The starting design is an antibody Fv modelled against a PemK family transcriptional regulator, where it spans a stretch of loop and strand and a neighbouring helix.

Target sequence: MRRGEVRWHTFAAPDKRRPVLILTRASAIGFLNTLTVAPITSTMRGIPSEVFLDRADGFPADCAVNLDHIQTVPKAHLGSLIASLSSERMMEVQRATSFALGFDSSLI

Starting design: VH: QVQLQESGPGLVKPSQTLSLTCSFSGFSLSTGGYGFGWIRQPSGKGLEWLAYIWYEDYKFYNPSLKSRLTISKDTSKNQVSLKITSVTAADTAVYFCARVAYGYFAYWGQGTLVTVSS VL: DIQMTQSTSSLSASVGDRVTITCRASQRIGRRLAWYQQKPGKAVKLLIYYTSRLQSGVPSRFSGSGSGTDYTLTISSLQQEDFATYFCQQFYNFTATFGQGTKLEIK

A model of the two together, with the target as the first chain:
């Protein structure tokens, strides 16, 4: 299990099973019982806190990583692997995360 | 549907500040998650991006012009504005505003000509 | 900063021709590439976003492809209304730069 993997995760009702992208830094994944993830959504808004995904990323339809909805989930509850994002794509995720958390503003 | 209309001074003297306004119809700027941008085109030349702004007031500027640019919004008026300080003849262009998705320009205004001349 | 190069500034073609316009980025841009059409006296029109996605209302004769630094716009059977100037644009990392444009003219 590695940073940049997309895996199934089942959320509590009323949410459903959704793909999630693992964000937790590689050095901590082995230690932690919970991991930080961002959900993937088909409801895309076109904003800088999203990363657009398509067939080139291994997805059958257009979707986006939603960095405005970062969550923690139990590592043991992460399901099967769907795809792994390349290091180039993870650089885009890093930039979108910085926007979502306000780290790339001149004033925080 | 979505429409954008630029408004500008037409003529500006060198060293003055150029002010542009983009008025939107078809949706409200108070709706989160939408971006807007400014692009210019000198006569017979290519397109040059100037700035982006999102509803959350997050701003991005063309690095080569950043010191001279200020983008802002007025959500009560459904308007986005751009100021360019210390203008020269090189700032003579048609100025467009556009609705932005992920950084590409989905819908464009018709443009407004600004001439910098003494 | 990311430079976008359209090496052909002008291209002559006839109605019915297959036309390819190229665009090269100075670095990898993760398919963050759009194509625009501009005609005199008209608003600029988005044709293609994310390299290959057709904007709503754009005819299917327009297509885009590419990866890394090399991108193309293809018009499969040129129509009278397609004579215009075409621009590529990168939108990687929340910045934008345009290619210089390729003017498509009647041969």
């Amino acid at each position: 299990m590695r940073r940049g993997e997309v895996r199934w995760h089942t959320f509590a009702a009323p949410d459903k099973r959704r793909p999630v992208l693992i964000l937790t830094r590689a050095s901590a994944i082995g230690f932690l019982n919970t991991l930080t993830v961002a959900p993937i959504t088909s409801t895309m808004r076109g904003i800088p806190s999203e990363v657009f995904l398509d067939r080139a990323d291994g997805f059958p339809a257009d979707c986006a990583v939603n960095l405005d909805h970062i969550q923690t989930v139990p590592k043991a509850h992460l399901g099967s692997l769907i795809a792994s994002l390349s290091s180039e794509r993870m650089m885009e995720v890093q930039r979108a995360t910085s926007f979502a958390l306000g780290f790339d503003s001149s004033l925080i | 549907q979505v429409q954008l209309q630029e408004s500008g001074p037409g003529l500006v003297k060198p060293s003055q500040t150029l002010s542009l306004t983009c008025s939107f119809s078809g949706f409200s700027l108070s709706t989160g998650g939408y971006g807007f941008g400014w692009i210019r085109q000198p006569s017979g030349k290519g397109l040059e991006w100037l700035a982006y702004i999102w509803y959350e007031d997050y701003k991005f500027y063309n690095p080569s012009l950043k010191s001279r640019l200020t983008i802002s919004k007025d959500t009560s008026k459904n308007q986005v504005s751009l100021k360019i300080t210390s203008v020269t003849a090189a700032d003579t262009a048609v100025y467009f505003c556009a609705r932005v998705a992920y950084g590409y320009f989905a819908y464009w205004g018709q443009g407004t000509l600004v001439t910098v001349s003494s | 900063d990311i430079q976008m190069t359209q090496s052909t500034s002008s291209l002559s073609a006839s109605v019915g021709d297959r036309v390819t316009i190229t665009c090269r980025a100075s670095q990898r841009i993760g398919r963050r590439l759009a194509w625009y059409q501009q005609k005199p006296g008209k608003a600029v029109k988005l044709l293609i976003y994310y390299t290959s996605r057709l904007q709503s209302g754009v005819p299917s004769r327009f297509s885009g492809s590419g990866s890394g630094t090399d991108y193309t716009l293809t018009i499969s059977s040129l129509q009278q209304e397609d004579f215009a100037t075409y621009f590529c644009q990168q939108f990687y990392n929340f910045t934008a730069t345009f290619g210089q444009g390729t003017k498509l003219e009647i041969k």

Structures and outcomes alike are computed predictions, with nothing measured in the laboratory. Binder residues carry the prefix H: (heavy chain) or L: (light chain) and are numbered sequentially along each chain; target residues have no prefix.

From the heavy chain, H:Trp54 lies against Ile47 and Pro48, H:Tyr58 and H:Phe60 meet Phe99, and H:Tyr102 hydrogen-bonds to Gly46 and Glu50. The light chain rests L:Tyr50 on Phe52, L:Tyr92 on Glu92 and L:Phe94 on Pro48. It also forms salt bridges, pairing L:Arg28 with Glu88, L:Arg31 with Asp57, L:Arg32 with Glu92 and L:Arg53 with Asp62. Each mutant is built from and compared with the template, the best design so far, which is initially the starting design.

## Mutant 1: H:Tyr102Ser + L:Asn93Tyr

With H:Tyr102Ser + L:Asn93Tyr in place, predicted binding is far weaker than for the template. H:Tyr102, in CDR-H3, lies against Gly46 and Glu50, hydrogen-bonding to the former through its backbone and also to the latter, whereas L:Asn93 only grazes Arg95. The mutant cannot be placed reliably. Losing the ring is a plausible cause, but the two mutations are not tested separately.

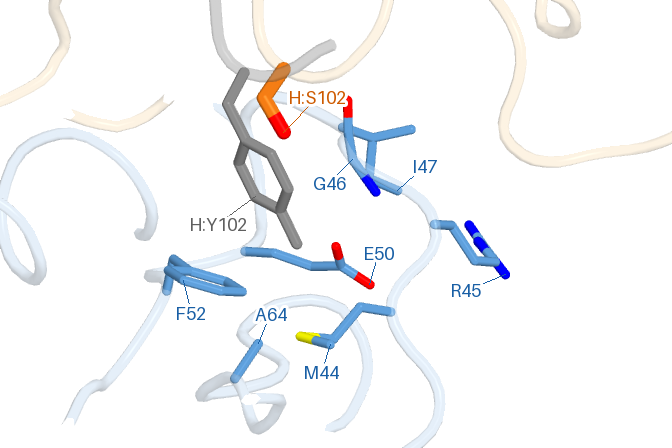
H:Tyr102Ser near Gly46, Glu50 and Phe52, with the old side chain in gray, the new in orange and target residues in blue. In every panel, a dashed line is a polar contact in that particular model; a bond that most other predictions lack is treated as absent in the text.

## Mutant 2: L:Arg32Val

When L:Arg32Val is introduced, the modelled complex is weaker. This CDR-L1 arginine pairs with Glu92 while sitting near the like-charged Arg89. The new pose is uncertain, but valine cannot form a salt bridge, suggesting that the attraction outweighs the nearby repulsion.

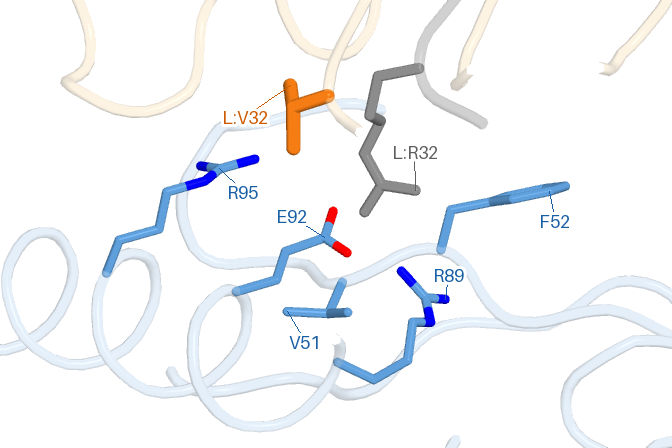
L:Arg32Val beside Arg89 and Glu92.

## Mutant 3: L:Phe94Ile

The L:Phe94Ile mutation compromises predicted affinity. The CDR-L3 phenylalanine rests on Pro48, and no dependable arrangement emerges for isoleucine. Aromatic faces stack well against proline, so a branched side chain may be a poor substitute despite being hydrophobic.

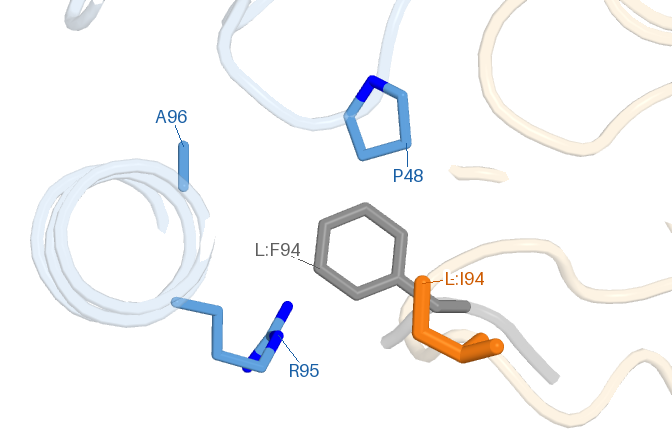
L:Phe94Ile with Pro48, Arg95 and Ala96.

## Mutant 4: L:Ile29Lys + L:Arg32Leu

With L:Ile29Lys + L:Arg32Leu in place, computed binding is weaker than for the template. L:Ile29 has no stable target contact, and the mutant's contacts are unresolved. Leucine, like valine, cannot keep the salt bridge to Glu92, although lysine at position 29 might also disturb the loop.

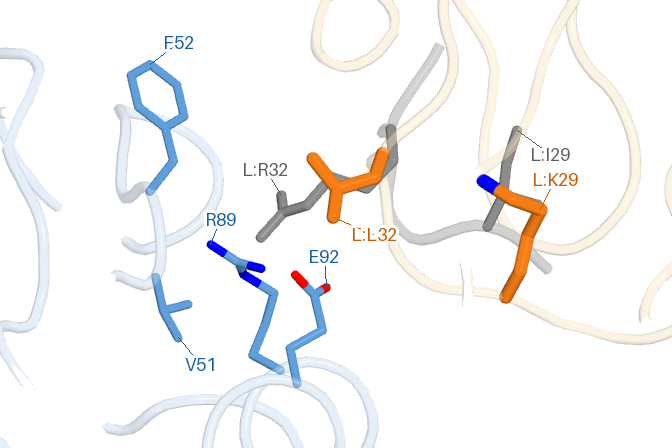
L:Ile29Lys + L:Arg32Leu near Phe52, Arg89 and Glu92.

## Mutant 5: L:Arg28Asp + L:Arg32Trp

When L:Arg28Asp + L:Arg32Trp is introduced, the complex is predicted to be weaker. The arginines that pair with Glu88 and Glu92 are both removed, and no reliable pose results. A less positive CDR-L1 probably suits these helical glutamates poorly, though each mutation's share is unknown.

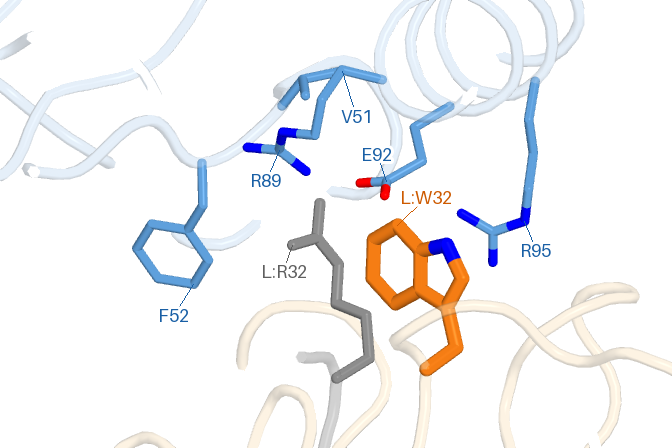
L:Arg32Trp with Arg89, Glu92 and Arg95.

## Mutant 6: L:Arg53Phe

The L:Arg53Phe mutation lowers expected affinity. In CDR-L2, the arginine forms a salt bridge with Asp62. Where phenylalanine settles is unclear, but its neutral ring cannot complement a carboxylate, which may explain the decline.

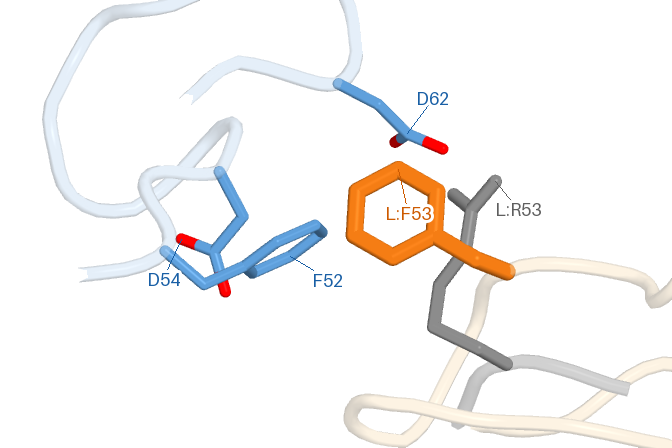
L:Arg53Phe beside Phe52, Asp54 and Asp62.

## Mutant 7: L:Tyr50Arg

With L:Tyr50Arg in place, modelled binding is weaker than for the template. The CDR-L2 tyrosine leans on Phe52, while the arginine has no well-defined placement. Despite the acidic residues nearby, aromatic contact appears more useful here than added positive charge.

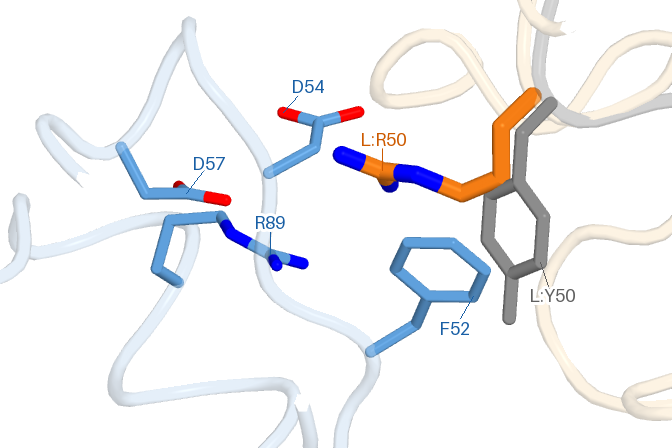
L:Tyr50Arg near Phe52, Asp54, Asp57 and Arg89.

## Mutant 8: H:Trp54Thr

When H:Trp54Thr is introduced, the computed complex is weaker. The broad indole of this CDR-H2 tryptophan covers Ile47 and Pro48. The mutant's geometry is uncertain, but threonine is probably too small to bury the same nonpolar surface.

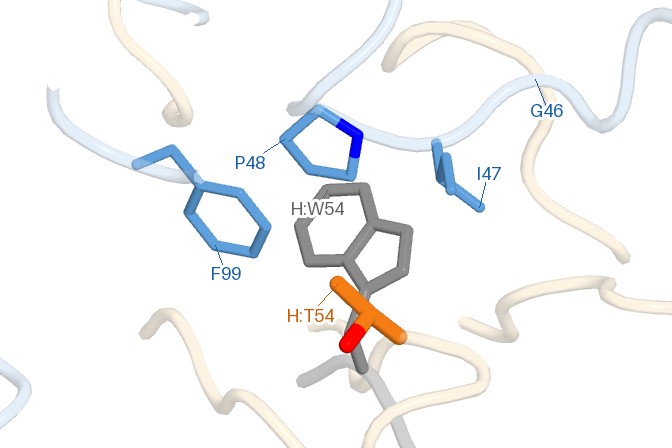
H:Trp54Thr with Gly46, Ile47 and Pro48.

## Mutant 9: L:Arg28Asn

The L:Arg28Asn mutation spares predicted affinity, leaving it about the same. The salt bridge to Glu88 gives way to a glancing contact, so this ion pair seems dispensable, as solvent-exposed pairs often are. The template keeps its arginine.

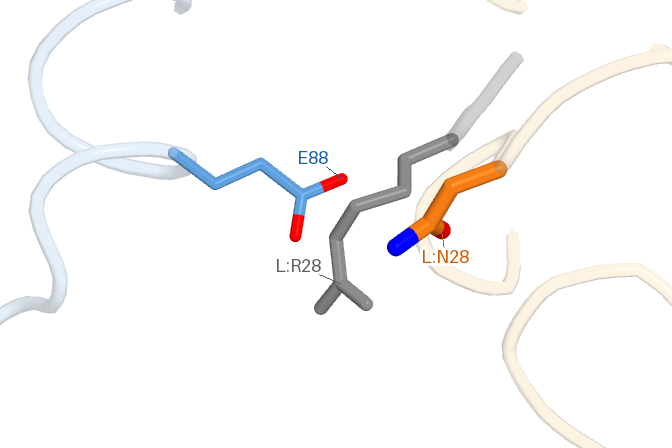
L:Arg28Asn beside Glu88.

## Mutant 10: H:Gly33Leu + H:Trp54Ile

With H:Gly33Leu + H:Trp54Ile in place, binding is expected to be weaker than for the template. H:Gly33, in CDR-H1, only brushes Arg45 and Ile47, and the mutant yields no trustworthy pose. The result fits a need for tryptophan over Ile47 and Pro48, although crowding by leucine could contribute.

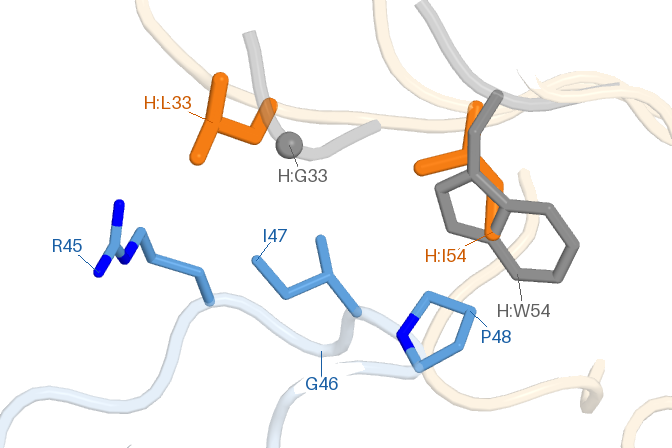
H:Gly33Leu + H:Trp54Ile near Arg45, Ile47 and Pro48.

## Mutant 11: L:Arg53Lys

When L:Arg53Lys is introduced, the predicted complex is tighter. Lysine retains the salt bridge to Asp62, adds another to Asp54, and lies against Phe52 and Asp54. Read alongside the phenylalanine mutant, this suggests that the site needs positive charge and that the slimmer lysine fits better between the aspartates. The mutation joins the template.

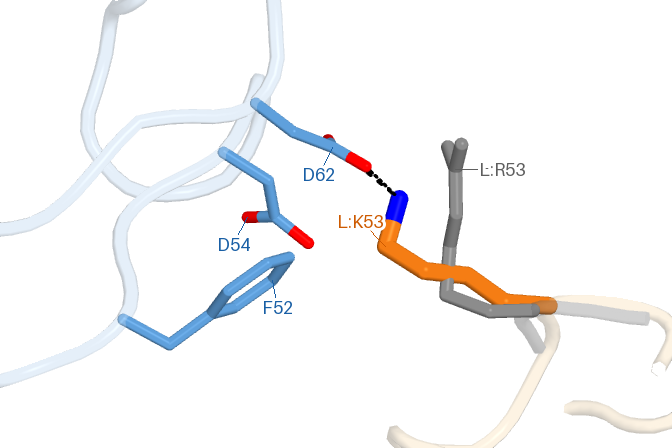
L:Arg53Lys with Phe52, Asp54 and Asp62.

## Mutant 12: H:Glu56Asp

The H:Glu56Asp mutation leaves computed affinity essentially unchanged. Neither residue at this CDR-H2 position holds a consistent target contact in this comparison, so shortening the side chain while keeping its charge presumably matters little. Glutamate is retained.

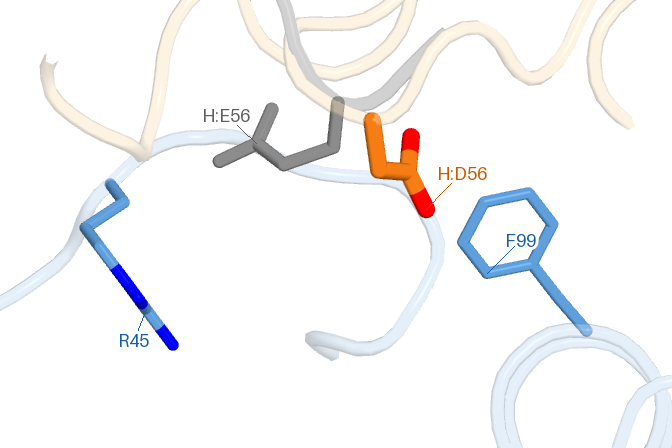
H:Glu56Asp shown with Arg45 and Phe99.

## Mutant 13: L:Gly30Arg

With L:Gly30Arg in place, predicted binding is weaker than for the template. Glycine only skims Glu88 and Glu92, whereas arginine rests against Glu88 and forms a salt bridge with it. However, L:Arg28 loses its own bridge to Glu88, and H:Phe60 loses contact with Phe99. The new ion pair therefore seems merely to replace an existing one, at the expense of packing elsewhere.

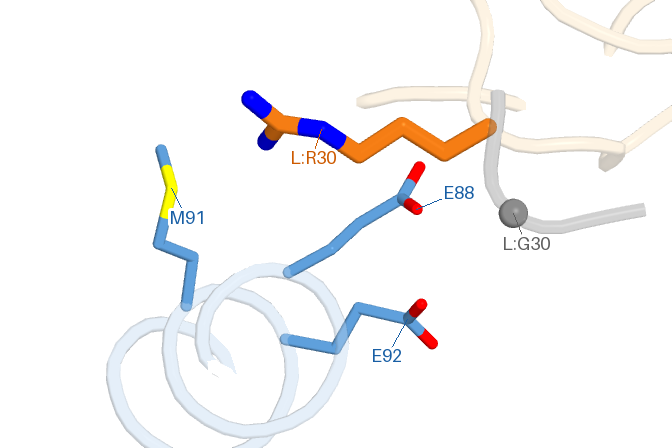
L:Gly30Arg near Glu88, Met91 and Glu92.

## Mutant 14: H:Ala101Arg + L:Arg32Lys

When H:Ala101Arg + L:Arg32Lys is introduced, the modelled complex is tighter. In CDR-H3, alanine scarcely reaches Gly46, but arginine extends to hydrogen-bond with the Met44 backbone. L:Lys32 preserves both the bridge to Glu92 and the proximity to Arg89, while L:Lys53 gains packing against Asp62. The new hydrogen bond may help, but neither mutation can be credited alone. Both are carried forward.

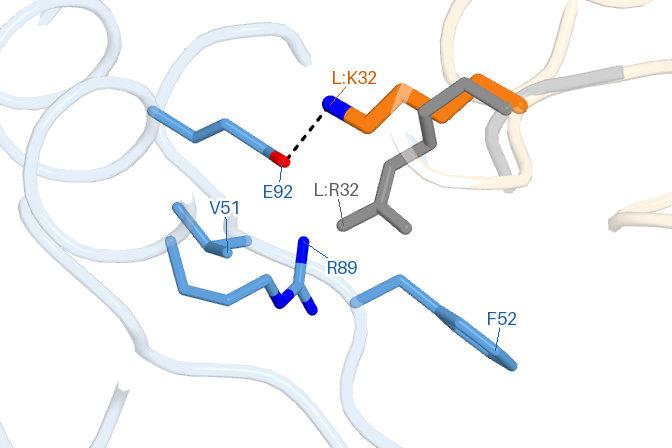
L:Arg32Lys beside Phe52, Arg89 and Glu92.

## Mutant 15: L:Gly30Ile

The L:Gly30Ile mutation boosts predicted affinity. Isoleucine turns a marginal contact with Glu88 into close packing, although L:Lys53 gives up its packing against Asp62. Unlike arginine here, it leaves the L:Arg28 and H:Phe60 contacts intact, suggesting that a compact, uncharged side chain fills the space without competing for the carboxylate. This mutant becomes the template.

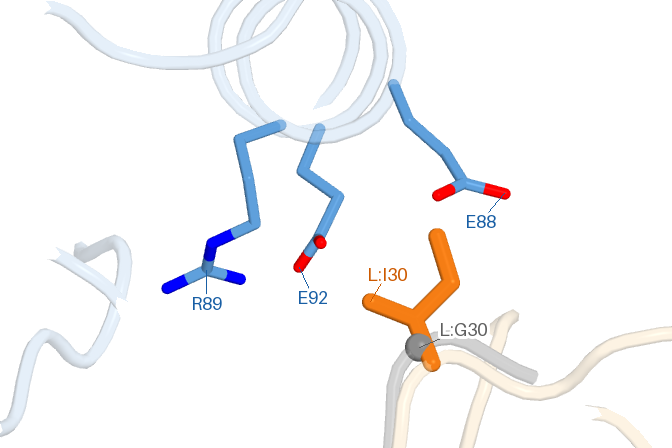
L:Gly30Ile with Glu88, Arg89 and Glu92.

## Mutant 16: L:Arg31Lys

With L:Arg31Lys in place, computed binding is far weaker than for the template. Although L:Arg31 pairs with Asp57 in the starting design, it has no persistent target contact in this template, and neither does lysine. The neighbouring L:Lys32 gains packing against Glu92 and is no longer close to Arg89. These contacts do not explain the large loss.

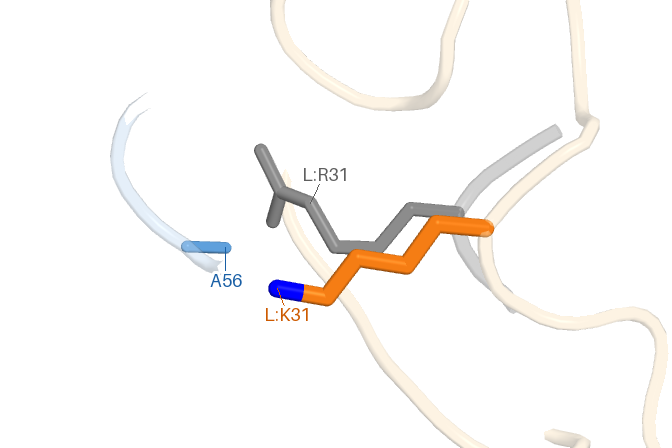
L:Arg31Lys shown with Ala56.

## Mutant 17: H:Tyr58Ile + H:Arg101Glu

When H:Tyr58Ile + H:Arg101Glu is introduced, the predicted complex is far weaker. The CDR-H2 tyrosine contacts Pro48, Ser49 and Phe99 and hydrogen-bonds to the Phe99 backbone; isoleucine keeps only the packing against Phe99. Glutamate forfeits the bond to Met44 and just grazes Gly46. Elsewhere, H:Trp54 loses a hydrogen bond to Gly46, H:Phe60 parts from Pro48 and L:Phe94 from Phe99, while L:Arg31 pairs with Asp54 but approaches Arg89. The aromatic cluster appears to loosen, through either mutation or both.

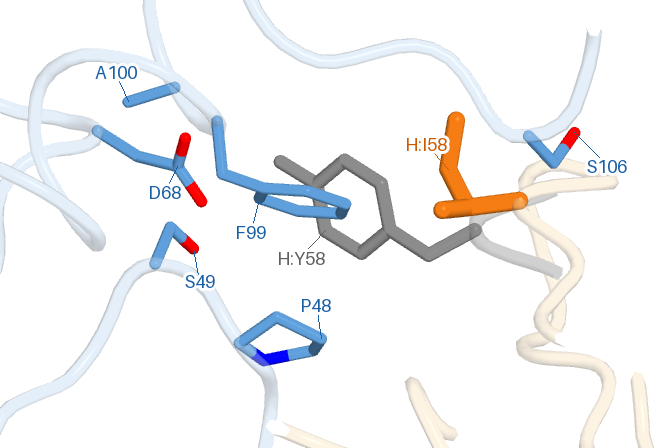
H:Tyr58Ile near Pro48, Ser49 and Phe99.

## The final design and the target's preferences

The best design is mutant 15, which carries H:Ala101Arg + L:Gly30Ile + L:Arg32Lys + L:Arg53Lys. Its predicted binding is far stronger than that of the starting design, and its interface is modelled with moderate confidence.

Final design: VH: QVQLQESGPGLVKPSQTLSLTCSFSGFSLSTGGYGFGWIRQPSGKGLEWLAYIWYEDYKFYNPSLKSRLTISKDTSKNQVSLKITSVTAADTAVYFCARVRYGYFAYWGQGTLVTVSS VL: DIQMTQSTSSLSASVGDRVTITCRASQRIIRKLAWYQQKPGKAVKLLIYYTSKLQSGVPSRFSGSGSGTDYTLTISSLQQEDFATYFCQQFYNFTATFGQGTKLEIK

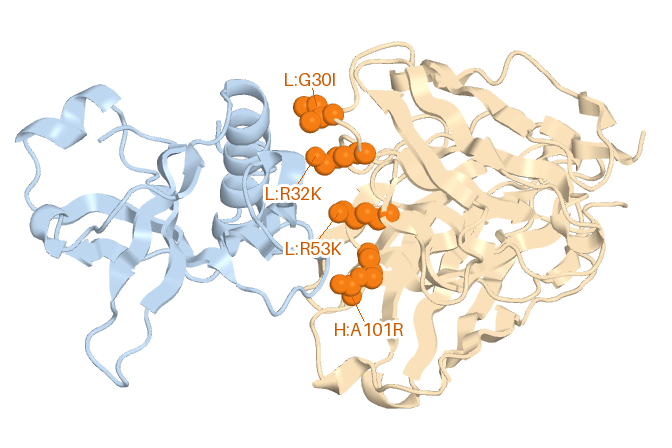
The final complex, with the target in pale blue, the binder in pale orange and side chains that differ from the start as orange spheres.

The predictions favor aromatic side chains over the target's Gly46 to Phe52 segment and Phe99. Single mutations support H:Trp54, L:Tyr50 and L:Phe94; the case for H:Tyr58 and H:Tyr102 rests on paired mutations, and that for H:Phe60 on contacts alone. Around these rings, the predictions favor lysine at L:53 for Asp54 and Asp62, a positive residue at L:32 for Glu92, and a nonpolar isoleucine at L:30 against Glu88. Arginine at H:101, reaching the Met44 backbone, probably helps but is never tested alone, and arginine at L:31 is preferred to lysine for reasons that remain unclear. Asparagine at L:28 and aspartate at H:56 are tolerated. The changes predicted to be best avoided are replacing the rings with smaller or charged side chains, removing the charge at L:32 or L:53, and adding a charge that competes for an acidic residue already paired.